User: A tryptophan lies in a strand at this site on a putative acetyltransferase from Oceanicaulis. How does my 64-residue minibinder meet it?

Target: MPETTLTRLEPDQFDAVNAMILRSKAFWGYDADMMAKMETVLRLDPAAAAEGRAIAAWQAGAPMGLAQISAPYEAEGGFAVMLDLLFIAPEAIGSGLGKQLYDWALDQARMADAVSLHILSDPNARGFYTAMGASFVEDRPSKLIPDRVLPWLEHRLT

Starting binder: MVEELFALVDDGFTDDEIEEIIEENYDESEAISMYRELRDKYAGASDAAKRNRLSRILRWILGI

A model of the two together, with the target as the first chain:
């Protein structure tokens, strides 16, 4: 099994990671028009990388995963952090990497003194997040994908 | 378009009020463009808190 390393991102890695995000999203069979919209929206935030709010997983120099969290914001009961991005390369699905990245996000949220992690989940990922300990809050309609609702989940940290 | 959103923050509107204003005045294509602009053009230190807040509101509206 190739060794996986988790690192903060440097600017010369952004293009490779953004390409991996698109490969991961394309795995689920969205049409070309929707993929074009997703490409403009689902990209690593350079400010998050510079602020240490993003981490990438690498195997043999290839990007295999990415997690990105928001800066803390006020929510009911204290501060919350949003899990902005969690993507695994298709070839790494089922490898345990998703849990490693999710645990990183929880650790970062705890270090920021957040009381909860908020997740707006792809429906295909809801089962993963609930297995990791997130709880369902409500469905929210997607403005990008007709007739699609996205589960909003919360992982309480306190 | 982003300058208008920054003005809403400066005028003291709540997140819910900003969300309603965006939904009433912009279509999905415009919201996507504003999100991209906030991410790519406004990653500067002086507006970081406003940018992060508006980006979160737009993600919430778009369902991403």
């Amino acid at each position: 099994m190739p060794e996986t390393t988790l690192t903060r991102l440097e600017p010369d890695q952004f293009d490779a990671v953004n390409a991996m995000i698109l490969r991961s999203k394309a795995f689920w069979g969205y049409d070309a028009d929707m993929m074009a919209k997703m490409e403009t929206v689902l990209r690593l935030d350079p400010a998050a990388a510079a602020e240490g709010r993003a981490i990438a997983a690498w195997q043999a120099g290839a990007p295999m995963g990415l997690a990105q969290i928001s800066a803390p914001y006020e929510a009911e009961g204290g501060f919350a952090v949003m899990l902005d991005l969690l993507f695994i390369a298709p070839e790494a699905i089922g490898s345990g990497l998703g849990k490693q990245l999710y645990d990183w996000a929880l650790d970062q949220a705890r270090m920021a003194d957040a009381v909860s992690l908020h997740i707006l989940s792809d429906p295909n990922a809801r089962g993963f997040y609930t297995a990791m300990g997130a709880s369902f809050v409500e469905d929210r309609p997607s403005k990008l994908i007709p007739d699609r609702v996205l589960p909003w989940l919360e992982h309480r940290l306190t | 378009m982003v300058e208008e959103l920054f003005a809403l923050v400066d005028d003291g509107f709540t997140d819910d009020e900003i969300e309603e204003i965006i939904e009433e005045n912009y279509d999905e294509s415009e919201a996507i463009s504003m999100y991209r602009e906030l991410r790519d053009k406004y990653a500067g230190a002086s507006d970081a808190a406003k940018r992060n807040r508006l980006s979160r509101i737009l993600r919430w509206i778009l369902g991403i």

Model: Binder Trp60 rests against that residue, target Trp152, while the binder's third helix covers target Val41. All structures and binding effects here are computed, not measured. Each mutant is made from and compared with the template, the best design so far, which only an improvement replaces.

User: How does the mutant with aspartate in place of Asn52 and histidine in place of Arg56 bind?

Model: About as tightly as the template, by prediction. In the fourth helix, Asp52 hydrogen-bonds to the target's Ala71 backbone but nears its like-charged Asp45. His56 trades target Tyr73 for Met82 and Asp84. Gains and costs may cancel.

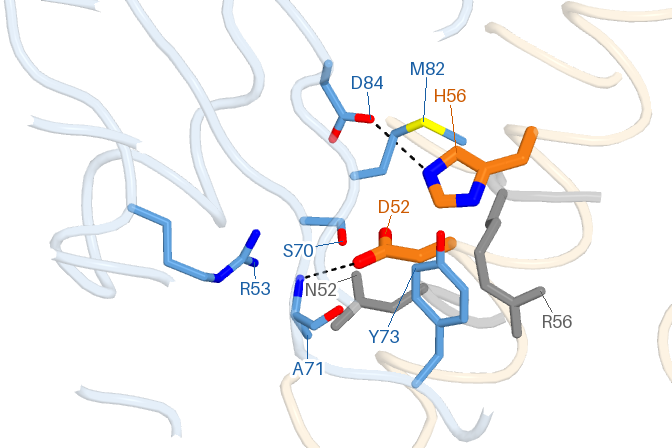
Asp52 and His56 near target Ala71, Tyr73 and Asp84, with old side chains gray, new ones orange and target residues blue. Each close-up shows one of several predicted models, with close polar atoms joined by dashes; the text counts only contacts that most of the models share.

User: Is isoleucine in place of Arg51, with leucine in place of Ile61, harmful or helpful?

Model: Neither; the prediction is roughly neutral. Position 51 loses its salt bridge to target Asp45, perhaps offset by Leu61's packing and backbone hydrogen bonds along the target's Ser142 to Leu144 loop.

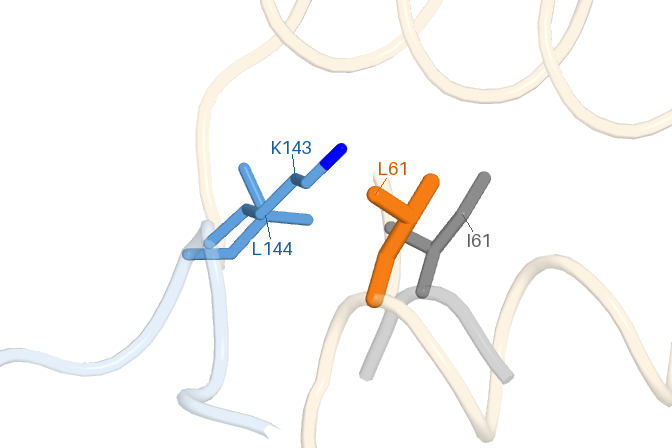
Leucine in place of Ile61, beside target Lys143 and Leu144.

User: Predict how aspartate in place of Tyr35 and alanine in place of Arg56 affect complex formation.

Model: It is predicted to be disfavoured. The old side chains lean on target Val41 and Tyr73, respectively. Losing that packing may matter, but the mutant cannot be placed reliably.

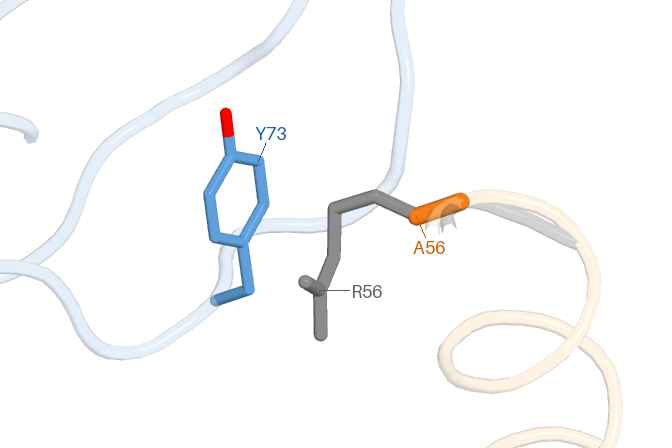
Alanine in place of Arg56, overlaid on the template's pose near target Tyr73.

User: Can tyrosine in place of Arg39 be regarded as beneficial?

Model: No, it is predicted to be inconsequential. From the third helix, Arg39 hydrogen-bonds to the target backbone at Thr40 and Val41 but sits near the target's positive Arg43. Tyrosine drops both the bonds and the likely repulsion, still touching target Asp45.

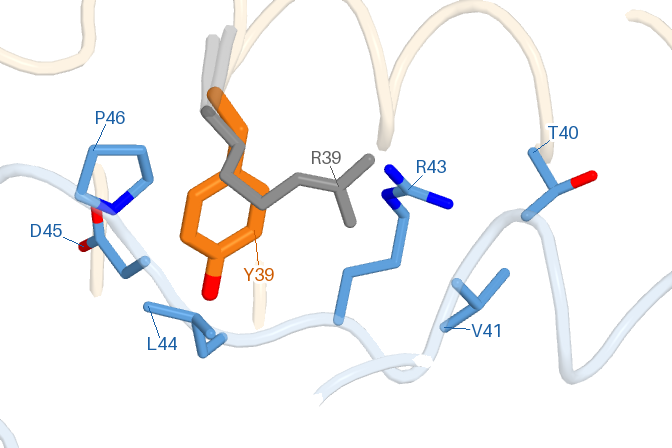
Tyrosine in place of Arg39, near target Thr40, Arg43 and Asp45.

User: Describe binding with lysine in place of Arg39.

Model: Modelled binding roughly matches the template's. Lysine exchanges those backbone bonds for a salt bridge with target Asp45, apparently an even trade.

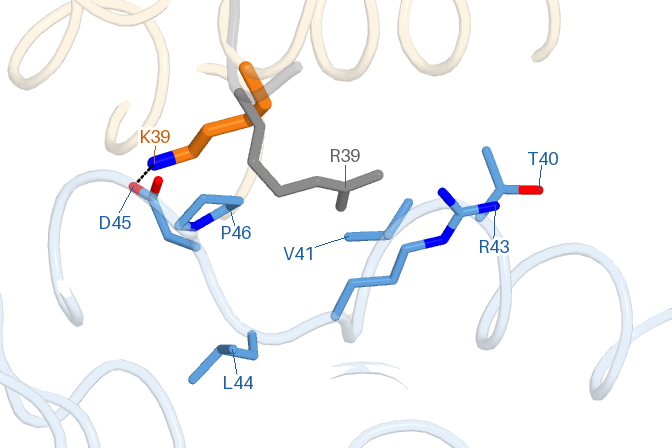
Lysine in place of Arg39, near target Thr40, Arg43 and Asp45.

User: Do valine in place of Ile32 and glutamate in place of Ile64 help or harm?

Model: They are predicted to harm. Both isoleucines touch target Val41, and Ile32 also reaches target Leu144. The mutant's position is uncertain, but less bulk and an added charge plausibly suit this greasy surface poorly.

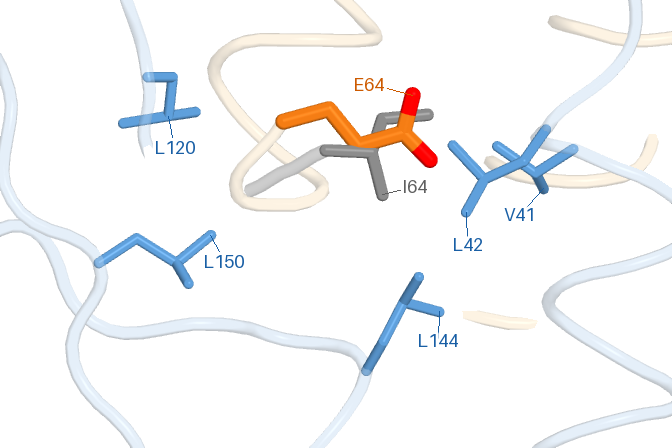
Glutamate in place of Ile64, overlaid on the template's pose near target Val41 and Leu42.

User: What do glutamine in place of Glu23 and aspartate in place of Glu28 do to complex formation?

Model: They are expected to disfavour it. Both glutamates lie against target Lys143. Shortening Glu28 may cost reach, though the mutations are not separated and no dependable structure emerges.

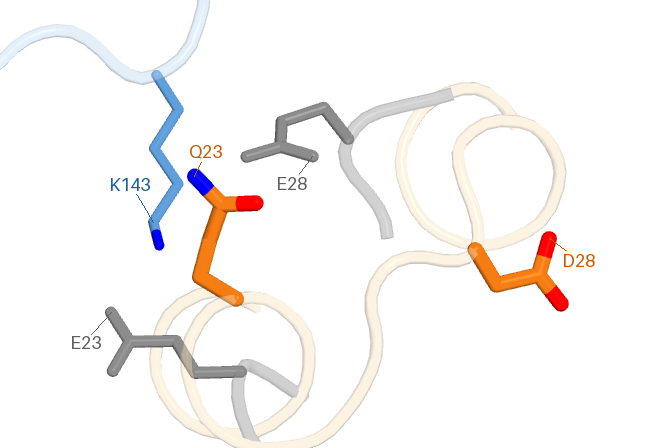
Gln23 and Asp28, overlaid on the template's pose near target Lys143.

User: Does engagement benefit from tyrosine in place of Glu23 and glutamine in place of Arg56?

Model: No, predicted engagement hardly changes. Tyr23, in the second helix, keeps target Lys143 and adds Leu144, while binder Glu20 pairs with that lysine. Gln56 moves from target Tyr73 to Met82.

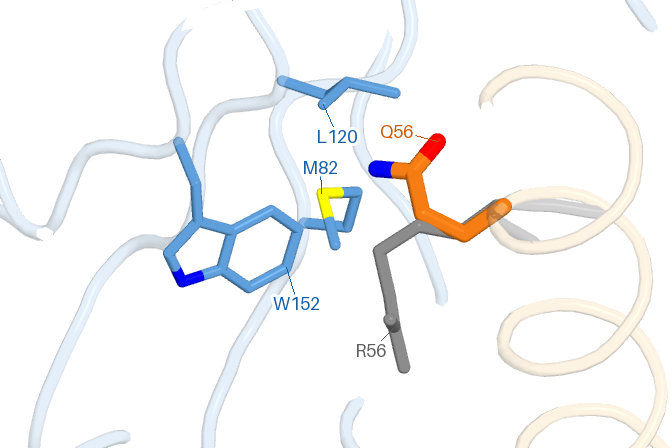
Glutamine in place of Arg56 near target Met82, Leu120 and Trp152, with the old binder overlaid on the new pose.

User: How does the mutant with tyrosine in place of Arg56 and phenylalanine in place of Ile64 bind?

Model: Much as the template does, by prediction. Tyr56 leaves target Tyr73 for Met82, Leu120 and Trp152, and Phe64 spreads from target Val41 onto neighbours including Met34 and Met38. Binder Trp60, however, loses target Trp152, possibly cancelling those gains.

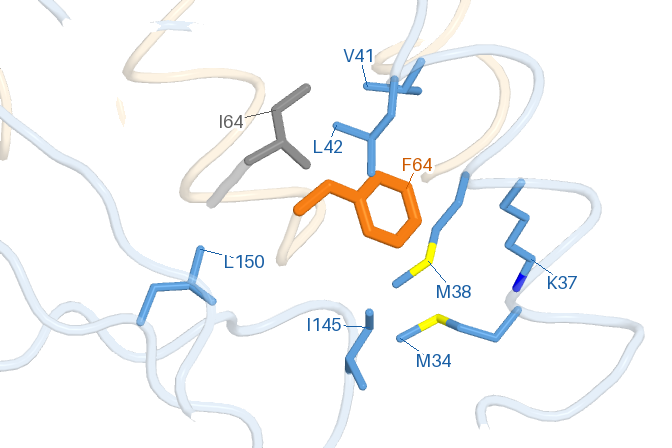
Phenylalanine in place of Ile64, near target Met34, Met38, Val41 and Leu42.

User: Is phenylalanine in place of Ile64, by itself, harmful or helpful?

Model: It is predicted to help greatly, and this mutant becomes the template. The binder's last residue keeps target Val41 and adds Leu42, so the larger ring probably fills this hydrophobic patch better. Tyr56 apparently masked the benefit.

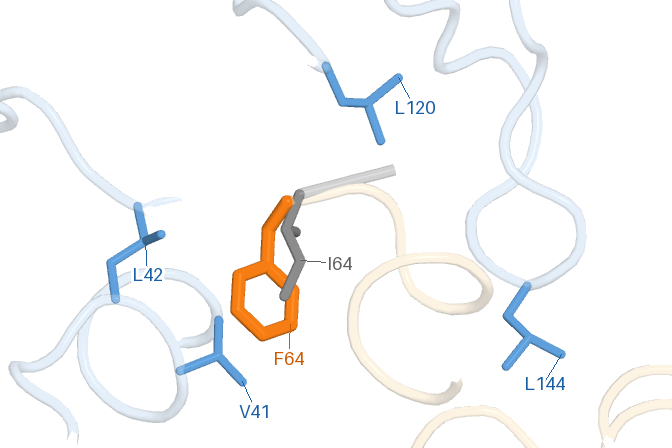
Phenylalanine in place of Ile64, beside target Val41 and Leu42.

User: Predict complex formation with aspartate in place of Glu28 and alanine in place of Leu62.

Model: It is expected to be strongly disfavoured. In this template, Glu28 forms a salt bridge with target Lys37, Leu62's backbone bonds to target Ser142, and both touch target Leu144. Shorter side chains may uncover that leucine, although the mutant's placement is unreliable.

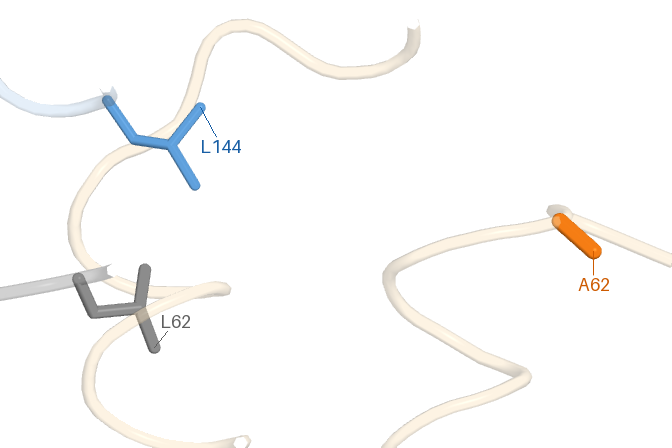
Alanine in place of Leu62, overlaid on the template's pose near target Leu144.

User: Are valine in place of Glu23 and leucine in place of Ser55 beneficial?

Model: Yes, by prediction, and both join the template. Val23 touches target Leu144 as well as Lys143, a plausible fit for a nonpolar side chain. Leu55, like the serine, only grazes target Asp45. Binder Phe64 also gains target Met34. Neither mutation can be credited alone.

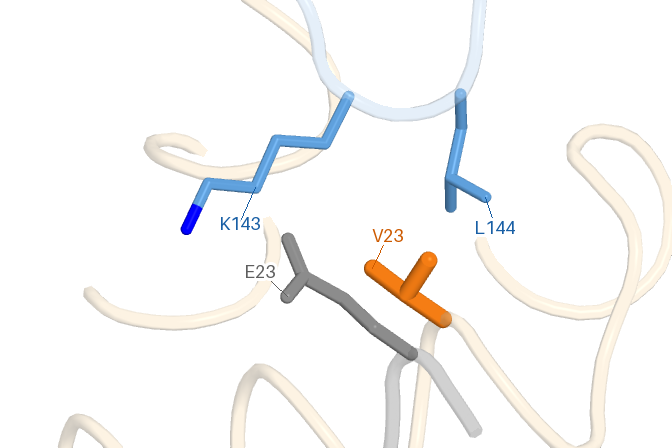
Valine in place of Glu23, beside target Lys143 and Leu144.

User: Describe binding with lysine in place of Arg59 and leucine in place of Ile61.

Model: Computed binding is weaker than the template's. Lys59 still bonds to the target's Asp84 backbone, and Leu61 keeps the loop contacts, so local changes explain little. Binder Val23 and Glu28 both lose target Leu144, which may contribute.

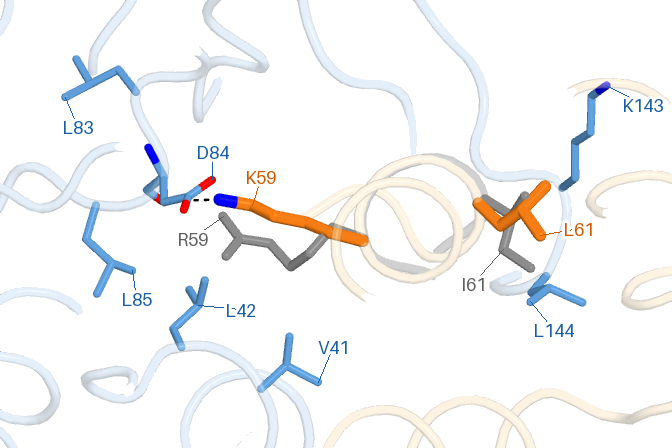
Lys59 and Leu61 near target Asp84, Lys143 and Leu144.

User: Does glutamine in place of Gly63 help or harm?

Model: It is predicted to harm. In the binder's tail, glutamine keeps the backbone bond to target Arg148 and adds contact with target Arg140, Ser142 and Leu150. Yet binder Val23 loses target Leu144, and Ile61 loses packing against target Lys143. Perhaps glycine lets the tail settle better.

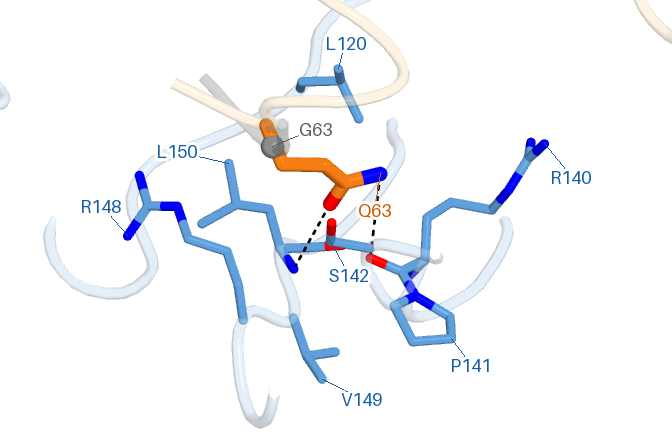
Glutamine in place of Gly63, near target Arg140, Ser142, Arg148 and Leu150.

User: How do phenylalanine in place of Ala31 and leucine in place of Ile32 affect complex formation?

Model: The prediction disfavours it. Position 31 only brushes target Leu144 either way. Ile32 spans target Lys37, Thr40 and Val41, whereas leucine retains just Thr40, suggesting that shape matters here.

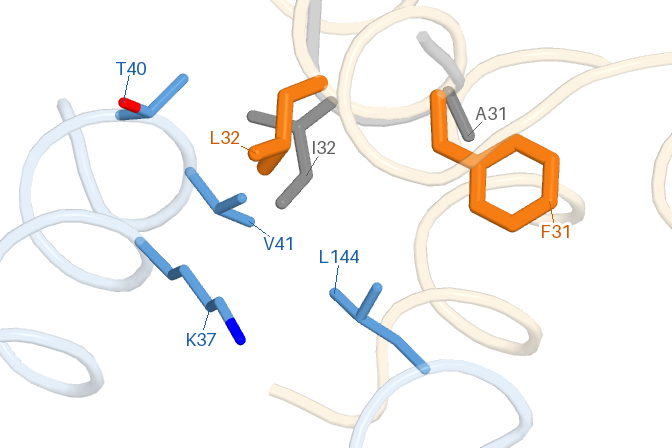
Phe31 and Leu32 near target Lys37, Thr40, Val41 and Leu144.

User: Can arginine in place of Ser33 be called beneficial?

Model: No, it is expected to make little difference. Neither side chain at this third-helix position holds a lasting contact with the target.

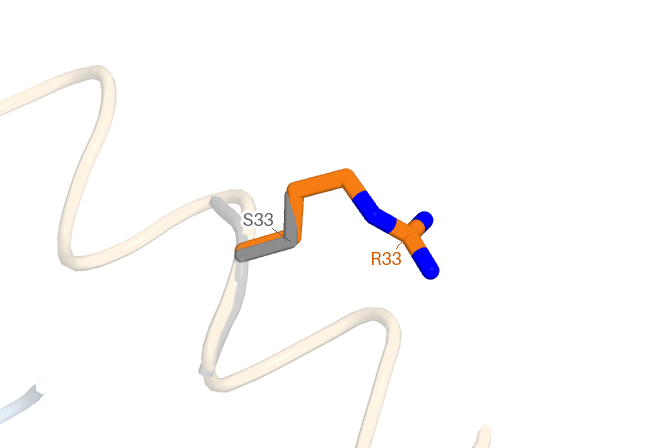
Arginine in place of Ser33, with no target residue close enough to draw.

User: How does the mutant with lysine in place of Arg59 and glutamine in place of Trp60 bind?

Model: More weakly than the template, as modelled. Lys59 preserves the bond to target Asp84. Trp60 rests on target Leu120, Arg140 and Trp152, which glutamine scarcely reaches. Losing the ring plausibly hurts, though Lys59 also appears in an earlier setback.

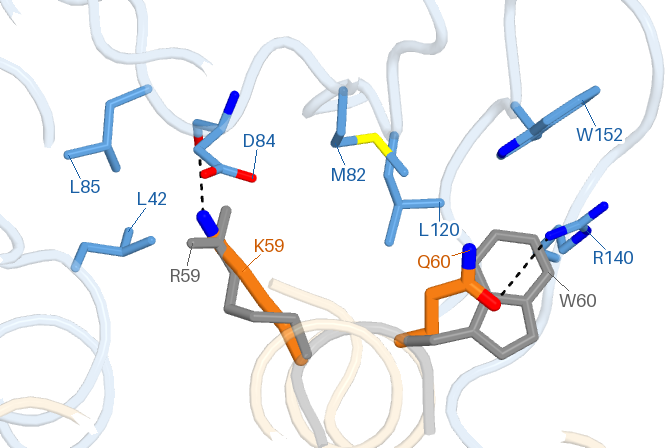
Lys59 and Gln60 near target Asp84, Leu120, Arg140 and Trp152.

User: Are tyrosine in place of Val23 and methionine in place of Arg39 harmful or helpful?

Model: Very harmful, by prediction. Position 23 loses target Leu144, Met39 lacks arginine's bonds to the target's Thr40 and Val41 backbone, and binder Ile32 loses target Lys37 and Thr40. Earlier mutants tolerate Tyr23 or the loss of those bonds, so the size of the drop is not fully explained.

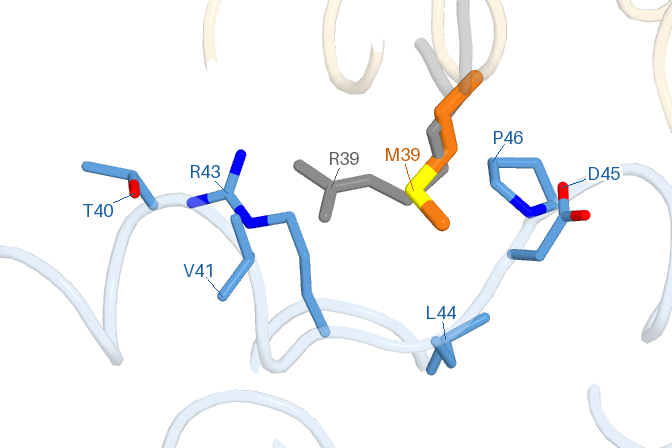
Methionine in place of Arg39, near target Thr40, Val41, Arg43 and Asp45.

User: Which design comes out best?

Model: The one carrying Val23, Leu55 and Phe64, predicted to bind far better than the starting binder: MVEELFALVDDGFTDDEIEEIIVENYDESEAISMYRELRDKYAGASDAAKRNRLLRILRWILGF

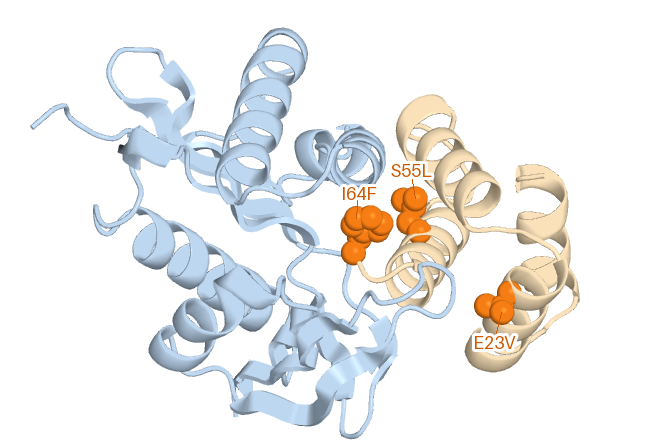
The final complex, target pale blue and binder pale orange, with Val23, Leu55 and Phe64 as orange spheres.

User: What does this target want from a binder?

Model: The predictions favour hydrophobic cover around target Val41 and Leu42, most clearly from phenylalanine at binder position 64, supported by Ile32 and Tyr35. They favour keeping binder Trp60's ring against target Trp152, and nonpolar Val23, Ile61 and Leu62 around target Leu144, with binder residues 60 to 63 supplying backbone hydrogen bonds. Long charged side chains complete the interface, with binder Glu28, Arg39 and Arg59 reaching target Lys37, Thr40 and Asp84, respectively.

Binder position 33 appears tolerant, as do 39 and 56 in some settings. The predictions argue against glutamine at 63 and, from paired mutations only, against acidic residues at 35 or 64, reshaping Ile32, or shrinking Glu28, Arg59, Trp60 or Leu62.